# Nanobody design against a Lupinus galectin

The target is a galectin from Lupinus, possibly a single domain of it: MAADEQVQVAVFAQTNLDTRIAFNTPLDITASAFKRDFERVHFTCLPNIGEIQVNGLMVKQKSCFYYLPDSLPLKYAFPGTRSTWFIHVEVRHLKNPCTSTKRK

The starting nanobody, numbered sequentially along its chain: QVQLVETGGGLVQAGGSLRLSCAASGSTSSIVAMGWFRQAPGKEREFVATIIWSLGITYYADSVKGRFTISRDNGKNMVYLQMHSLKPEDTAIYYCAAILYLRGGRGIGDPYWGQGTQVTVSS

Modelled complex:
Amino acid sequence: MAADEQVQVAVFAQTNLDTRIAFNTPLDITASAFKRDFERVHFTCLPNIGEIQVNGLMVKQKSCFYYLPDSLPLKYAFPGTRSTWFIHVEVRHLKNPCTSTKRK
Amino acid sequence: QVQLVETGGGLVQAGGSLRLSCAASGSTSSIVAMGWFRQAPGKEREFVATIIWSLGITYYADSVKGRFTISRDNGKNMVYLQMHSLKPEDTAIYYCAAILYLRGGRGIGDPYWGQGTQVTVSS
């Protein structure tokens, strides 16, 4: 069944690198799937930062940040099905394991 | 599955202007972002500009800020790159790129690329 075409929601994301990206995501997306999509969008929009890996997704509640589990559908962290989602994304720079590649 | 076709390249004098267009066809309802990249001879492909399709938010390389504008057509699957104050260093093949949601809930895939259009800025 190809029923993954769902209602979309606007997500406004800020990273620990102080980068900010907004785009639409499927309403039923899980935290783990969002991490992979965010990595693609971030590199497409901000490639001068380099490739990043998402280590965690967090929501802010009363001045505290709370990590979301990978299996959680994101909508459950945001009450109201039509609200814009504001999310904090913990990232790290993705480094090549070997930097001694040929140079000419 | 989309196909991207760039048009509008050519030869222009330094200080001049040029407008590139990219037409997207195929399964375009799932486009997340479109953008422009360029490649000068002997150099790696470099980022120029990206527009987030649904929200219209734009991102630019530092080297083109204030000179280039990316935009989209609301009724068509077209993206444009308006280039002003062109310099010889802007000489490159300009590629249109798109990212989109894959079918079957597989998230956002690798970029699709056009064949490119040559821009040559003479001094």
């Amino acid at each position: 069944m190809a029923a993954d075409e769902q209602v979309q929601v606007a997500v406004f994301a800020q990273t620990n690198l102080d980068t900010r990206i907004a785009f639409n995501t499927p309403l039923d997306i899980t935290a783990s799937a969002f991490k992979r999509d965010f990595e693609r969008v971030h590199f497409t929009c901000l490639p001068n930062i380099g490739e990043i890996q998402v280590n965690g997704l967090m929501v802010k509640q009363k001045s505290c940040f709370y990590y979301l589990p990978d299996s959680l559908p994101l909508k459950y962290a945001f009450p109201g099905t039509r609200s814009t989602w504001f999310i904090h994304v913990e990232v790290r720079h993705l480094k090549n394991p070997c930097t001694s590649t040929k140079r000419k | 599955q989309v196909q991207l076709v760039e048009t509008g390249g050519g030869l222009v004098q330094a200080g001049g202007s040029l407008r590139l267009s990219c037409a997207a066809s195929g399964s375009t309802s799932s486009i997340v972002a479109m953008g422009w990249f360029r490649q000068a001879p002997g150099k790696e492909r470099e980022f120029v500009a990206t527009i987030i399709w649904s929200l219209g938010i734009t991102y630019y390389a530092d080297s083109v800020k204030g000179r280039f504008t990316i935009s989209r057509d609301n009724g068509k699957n077209m993206v444009y790159l308006q280039m002003h104050s062109l310099k010889p260093e802007d000489t490159a093949i300009y590629y249109c790129a798109a990212i989109l949601y894959l079918r079957g809930g597989r998230g956002i895939g690798d970029p699709y690329w056009g064949q490119g259009t040559q821009v040559t800025v003479s001094s």

All structures and binding effects here are computed predictions, and none was measured.

Design 1. With p.Arg103Phe in place, the binder was predicted to outbind the starting design by a wide margin. Arg103 in CDR3 had no steady contact with the target, whereas the phenylalanine lay against target Asp4. Either that contact or the removal of a flexible, charged side chain could have helped. This design became the running best.

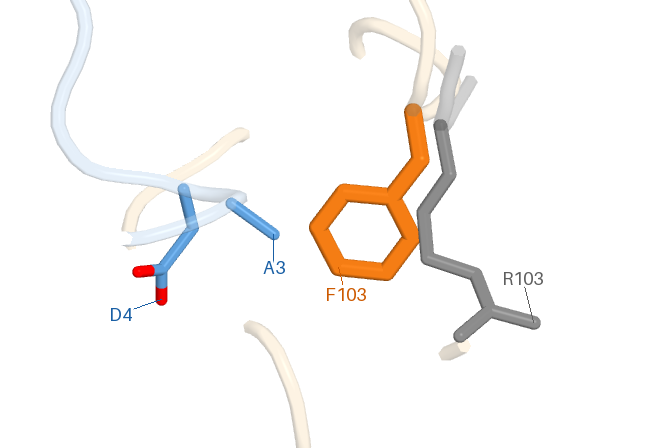
The site of p.Arg103Phe beside target Ala3 and Asp4, with the old side chain gray, the new one orange and target residues blue. Only one of the repeated predictions is pictured each time, with dashes for its possible hydrogen bonds; the text goes by what most predictions agree on, which may be fewer bonds.

Design 2. It seemed from the model that p.Tyr101Asp left affinity much lower. Tyr101 in CDR3 had hydrogen-bonded to the backbone of target Asn24 and rested on Pro26; with aspartate, the binder could not be placed reliably. The short, charged side chain probably lacked both the reach and the ring surface for this strand.

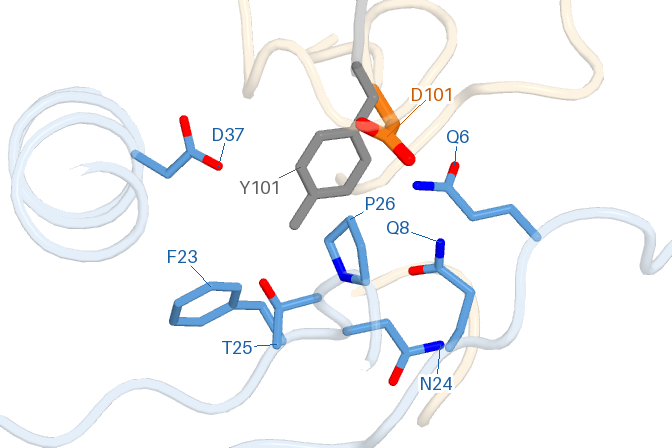
The site of p.Tyr101Asp with target Asn24, Thr25 and Pro26.

Design 3. Setting p.Ile108Phe against the running best gave the latter a large advantage in predicted binding. Ile108 in CDR3 had nestled against the target's helical Asp37 and Arg40, hydrogen-bonding to both through its backbone. The variant had no dependable pose, suggesting that this spot was sensitive to side-chain shape.

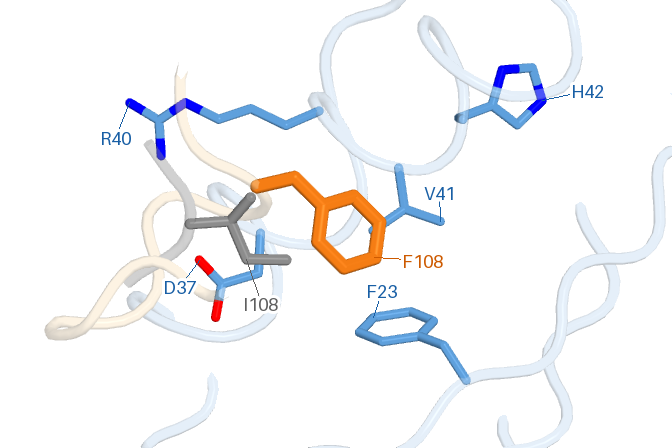
An overlay of p.Ile108Phe on the earlier pose, near target Asp37 and Arg40.

Design 4. Against the target, p.Phe103Trp made for an essentially unchanged binder in the prediction. Tryptophan lost the contact with target Asp4 and formed no other steady one. That contact therefore seemed dispensable, and the first gain may have owed more to removing arginine. Phe103 was kept.

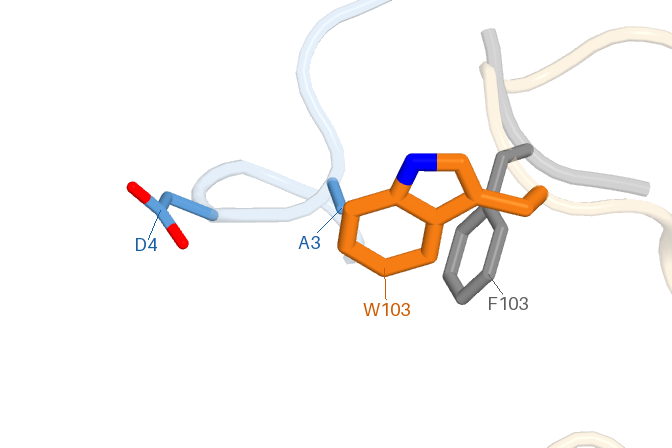
The site of p.Phe103Trp beside target Ala3 and Asp4.

Design 5. With p.Gly107Ser, modelled binding suffered badly. Gly107 in CDR3 had only grazed target Asp37, yet serine left the complex unresolved. Glycine permits backbone angles that other residues resist, and may have let the loop present neighboring Ile108 to the helix.

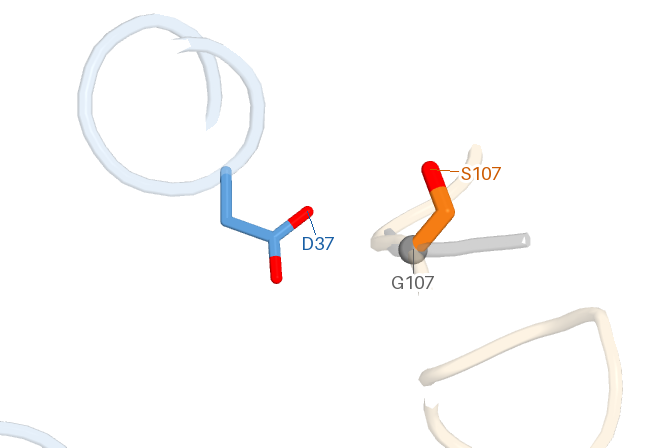
The site of p.Gly107Ser beside target Asp37.

Design 6. Carrying p.Ile99Thr/p.Ile108Trp, the binder was predicted to fall far short of the running best. Ile99 in CDR3 had leaned on target Val41 and Thr44, while the smaller, polar threonine held no steady contact. Trp108 kept the interactions with Asp37 and Arg40 and also reached target Phe23 and Val41. Binder Tyr59, Tyr101 and Phe103 gained contacts, but Val32, Thr50 and Ser54 lost packing. The interface had apparently shifted, and neither mutation could be blamed alone.

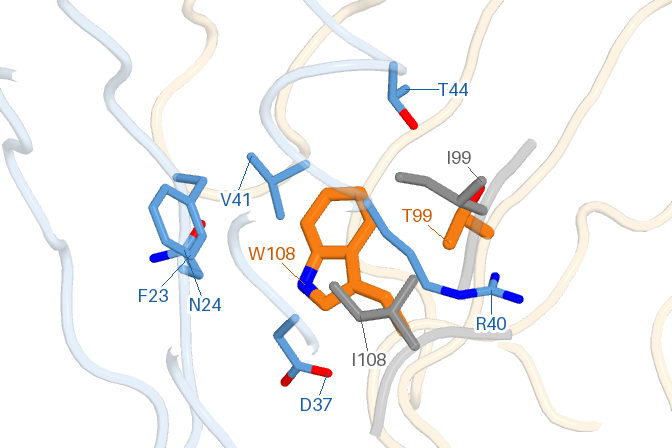
The sites of p.Ile99Thr/p.Ile108Trp with target Phe23, Asp37, Arg40, Val41 and Thr44.

Design 7. It appeared that p.Tyr59Gln left computed affinity far lower. Tyr59 in CDR2 had hydrogen-bonded to the backbone of target Arg20 while covering Ile21, Cys45 and Leu46. Glutamine gave no trustworthy pose. It can form hydrogen bonds, but presumably could not replace a rigid ring that positioned its hydroxyl across a nonpolar patch.

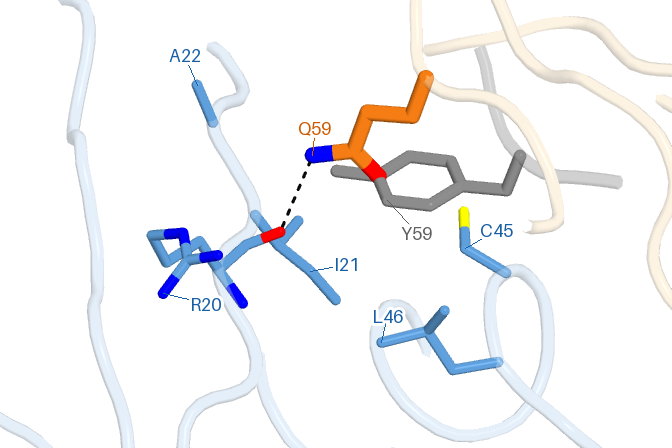
The site of p.Tyr59Gln with target Arg20, Ile21, Cys45 and Leu46.

Design 8. Between p.Ile52Val and the running best, predicted binding strongly favored the running best. Ile52 in CDR2 had bridged target Phe23 on the strand and Cys45 on the helix. Valine, one carbon shorter, touched only Phe23 and probably left a gap.

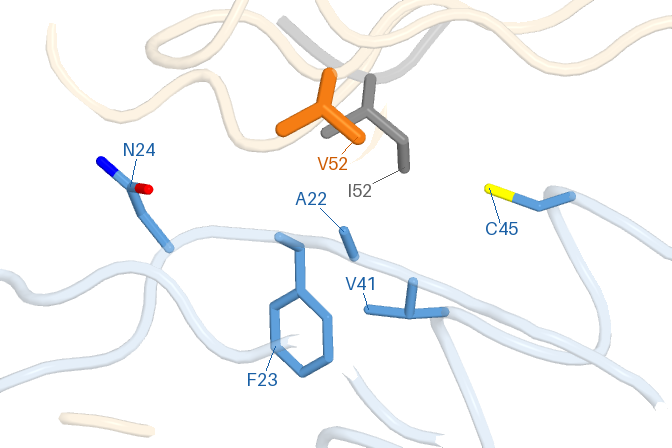
The site of p.Ile52Val with target Phe23 and Cys45.

Design 9. In the model, p.Ile52Leu/p.Tyr59Trp made for a much worse binder. Both original residues had touched target Cys45, and the variant found no convincing placement. Changing the branching of one while enlarging the other may have spoiled their fit, though their effects could not be separated.

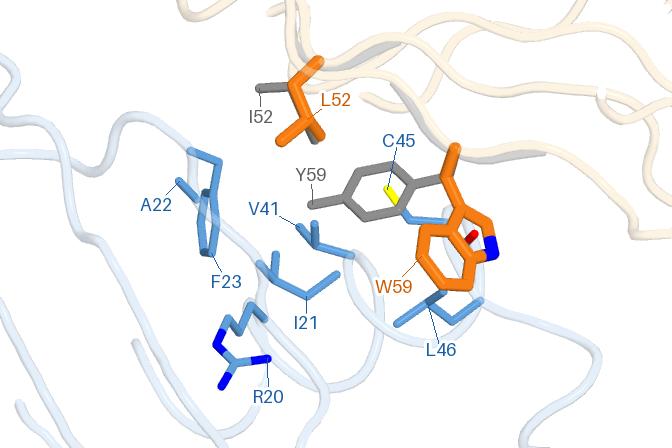
An overlay of p.Ile52Leu/p.Tyr59Trp on the earlier pose, near target Arg20, Phe23, Cys45 and Leu46.

Design 10. As for p.Thr50Leu, predicted binding fell sharply. Thr50 in CDR2 had hydrogen-bonded to the backbone of target Thr44 and sat against Cys45. Leucine, which gave no reliable complex, lacks the hydroxyl and probably crowded the helix too.

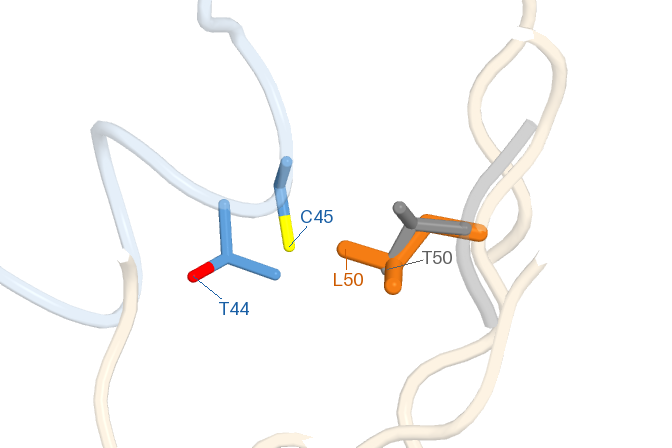
An overlay of p.Thr50Leu on the earlier pose, near target Thr44 and Cys45.

Design 11. With p.Ile99Val in place, the binder was expected to underperform the running best severely. Its pose became uncertain, although valine preserved the nonpolar character. As with the earlier threonine, the side chain may have been too short to sit against target Val41 and Thr44.

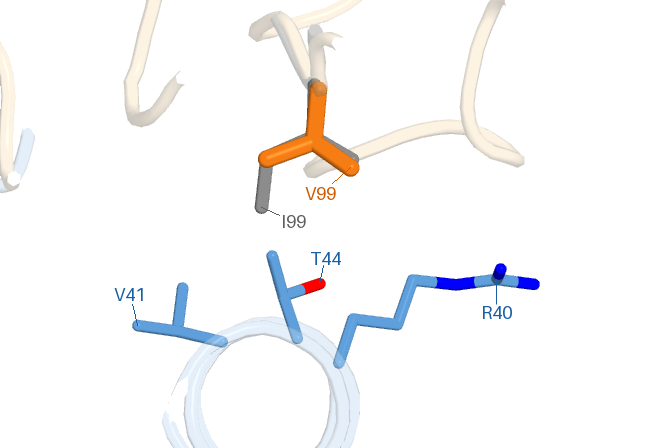
The site of p.Ile99Val with target Arg40, Val41 and Thr44.

Design 12. It would seem that p.Ile52Phe/p.Leu55Phe left modelled affinity much lower. Leu55 in CDR2 had covered target Ala10, Ala22 and Phe23, sharing the last with Ile52. No credible pose emerged. Two rings may have overfilled this space, but either alone could have been responsible.

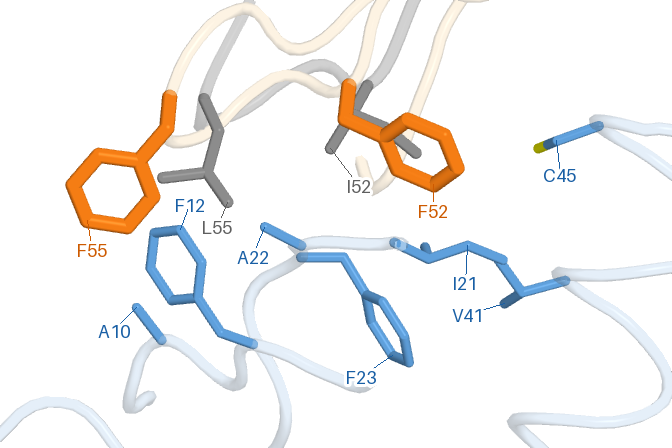
The sites of p.Ile52Phe/p.Leu55Phe with target Ala10, Ala22, Phe23 and Cys45.

Design 13. Comparing p.Tyr101Thr with the running best put the variant far behind in predicted binding. Like aspartate, threonine left the placement unsettled. Since a neutral residue with a hydroxyl also failed, tyrosine's length and ring were probably what suited target Asn24 and Pro26.

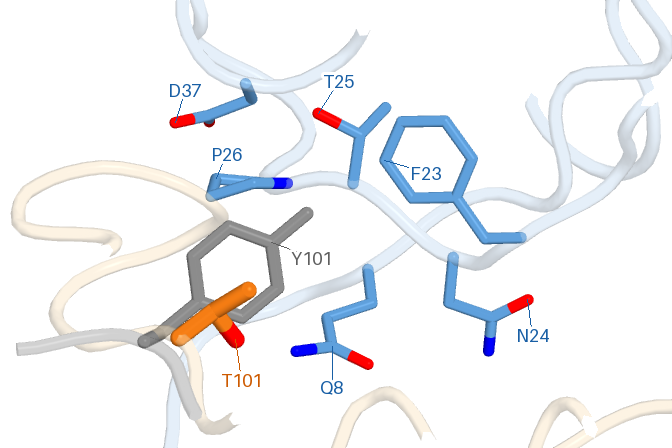
An overlay of p.Tyr101Thr on the earlier pose, near target Asn24 and Pro26.

Design 14. Against the target, p.Ser29Gly made for a better predicted binder. Neither residue at this CDR1 position touched the target steadily, so contacts did not explain the gain; added backbone freedom was one possibility. Gly29 joined Phe103 in the running best.

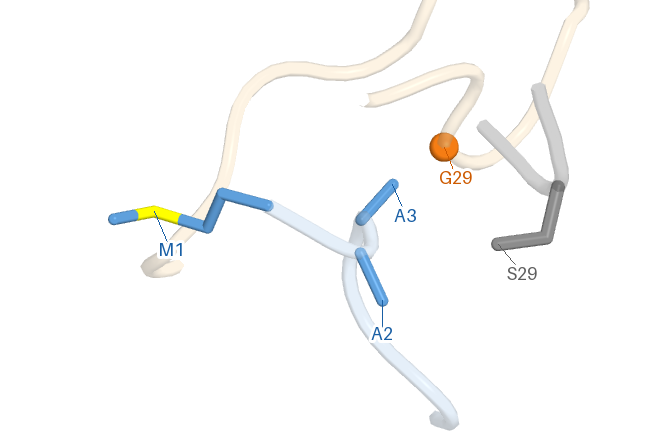
The site of p.Ser29Gly near target Met1, Ala2 and Ala3, with the old binder overlaid on the new pose.

Design 15. Under p.Val32Leu/p.Ile108Leu, computed binding suffered greatly. Val32 in CDR1 had rested on target Phe23, and leucine reached Asn24 as well. Leu108 retained the packing on Asp37 and Arg40, with backbone hydrogen bonds to both. However, binder Ile52 lost Cys45, Ser54 lost its packing on Asn24, and Tyr59 traded its backbone partner Arg20 for Ala22. Together the mutations seemed to have unseated CDR2.

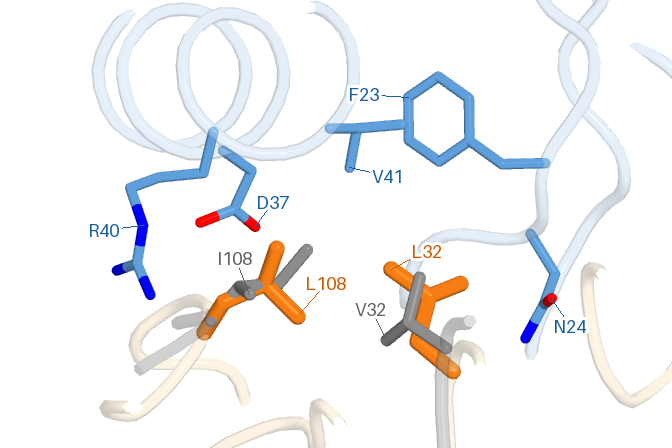
The sites of p.Val32Leu/p.Ile108Leu with target Phe23, Asn24, Asp37 and Arg40.

Design 16. With p.Val32Thr, the binder was predicted to trail the running best by a long way. Threonine has nearly valine's shape, yet no firm pose remained. Its hydroxyl was probably a poor replacement for a methyl group beside the nonpolar ring of target Phe23.

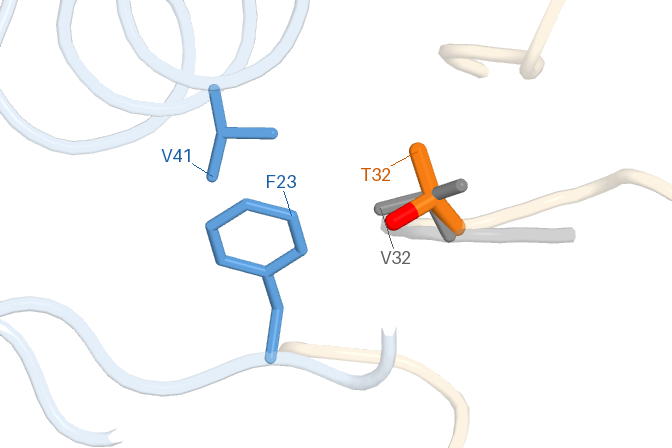
An overlay of p.Val32Thr on the earlier pose, near target Phe23 and Val41.

Design 17. It appeared that p.Leu102Tyr left predicted affinity far lower. Leu102 had no steady target contact, so the interface did not explain why the variant could not be placed. Tyrosine may have altered the shape of CDR3 next to Tyr101.

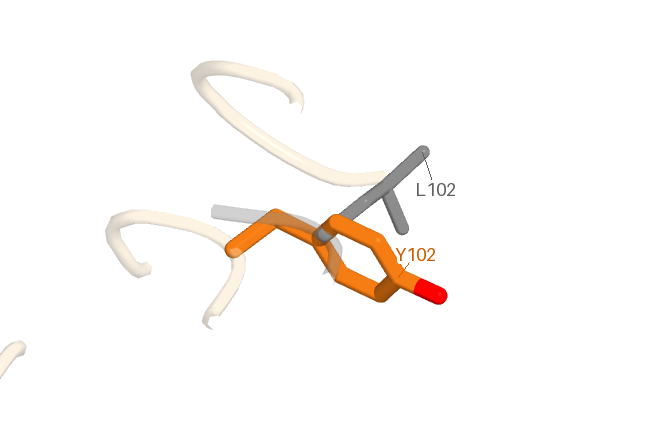
The site of p.Leu102Tyr, with no target residue close enough to be drawn.

Design 18. Weighing p.Tyr59Trp against the running best showed a large modelled advantage to the running best. Tryptophan still covered target Ile21, Cys45 and Leu46 but lost the hydrogen bond to Arg20. Binder Thr50 switched its backbone partner from Thr44 to Cys45, and Ser54 and Leu55 lost packing, despite new contacts from Ile57 and Tyr101. Taken with glutamine, this suggested that both tyrosine's ring and its hydroxyl mattered. The mutation could also have accounted for the loss in design 9 by itself.

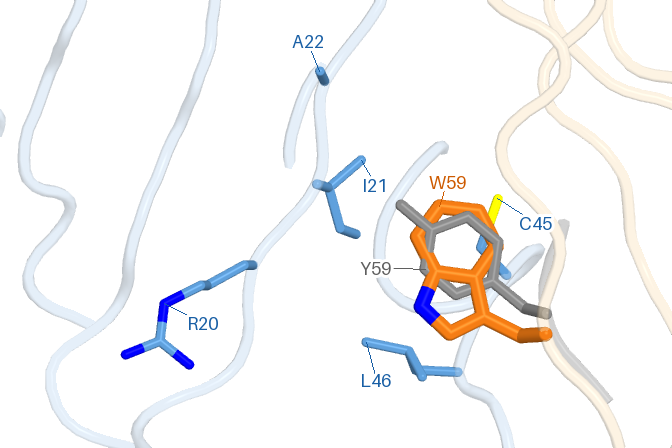
The site of p.Tyr59Trp with target Arg20, Ile21, Cys45 and Leu46.

Design 19. In the prediction, p.Ser54Gln/p.Ile57Phe made for a better binder. In CDR2, Gln54 preserved serine's hydrogen bond and packing with target Asn24. Ile57 had merely brushed target Ala22, whereas phenylalanine lay against both Ala22 and Phe12. Wider nonpolar coverage of the strands was a plausible cause, although neither mutation was tried alone. Both were kept.

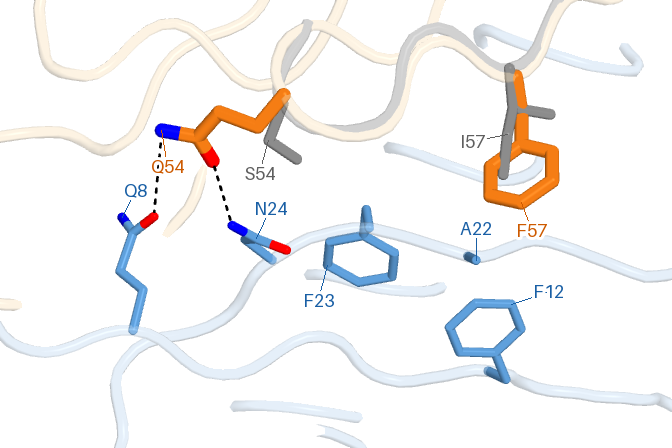
The sites of p.Ser54Gln/p.Ile57Phe with target Phe12, Ala22 and Asn24.

The best design overall was this last one, p.Ser29Gly/p.Ser54Gln/p.Ile57Phe/p.Arg103Phe, with a confidently modelled interface and far better predicted binding than the start: QVQLVETGGGLVQAGGSLRLSCAASGSTGSIVAMGWFRQAPGKEREFVATIIWQLGFTYYADSVKGRFTISRDNGKNMVYLQMHSLKPEDTAIYYCAAILYLFGGRGIGDPYWGQGTQVTVSS

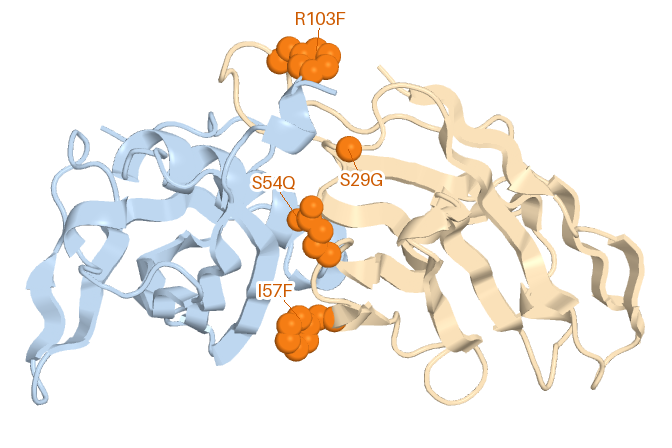
The final complex, with the target pale blue, the binder pale orange and side chains that differ from the start as orange spheres.

The predictions favored a binder that spanned the target's strands and adjacent helical surface with closely fitted nonpolar side chains. Binder Val32, Ile52 and Leu55 surrounded target Phe23, Ile52 also reached Cys45, and Ile99 met Val41 and Thr44. Phe57 extended this coverage to Phe12, and framework Phe47 rested on Pro47.

The favored polar groups bonded mainly to target backbone: Thr50 to Thr44, Tyr59 to Arg20 and Tyr101 to Asn24, with both tyrosines also supplying ring packing. Position 54 could engage Asn24 as serine or glutamine. At target Asp37 and Arg40, the models favored Ile108 with Gly107 beside it, while binder Asp110 formed a salt bridge with Arg40.

The predictions argued against shortening Ile52 or Ile99, making Val32 polar, enlarging Thr50 or Ile108, and replacing Tyr59, Tyr101, Leu102 or Gly107, even when new contacts appeared. Gains came at the margins, from Gly29, an aromatic residue in place of Arg103, and the Gln54 and Phe57 pair, although neither Gly29 nor Phe103 held a steady target contact in the final model.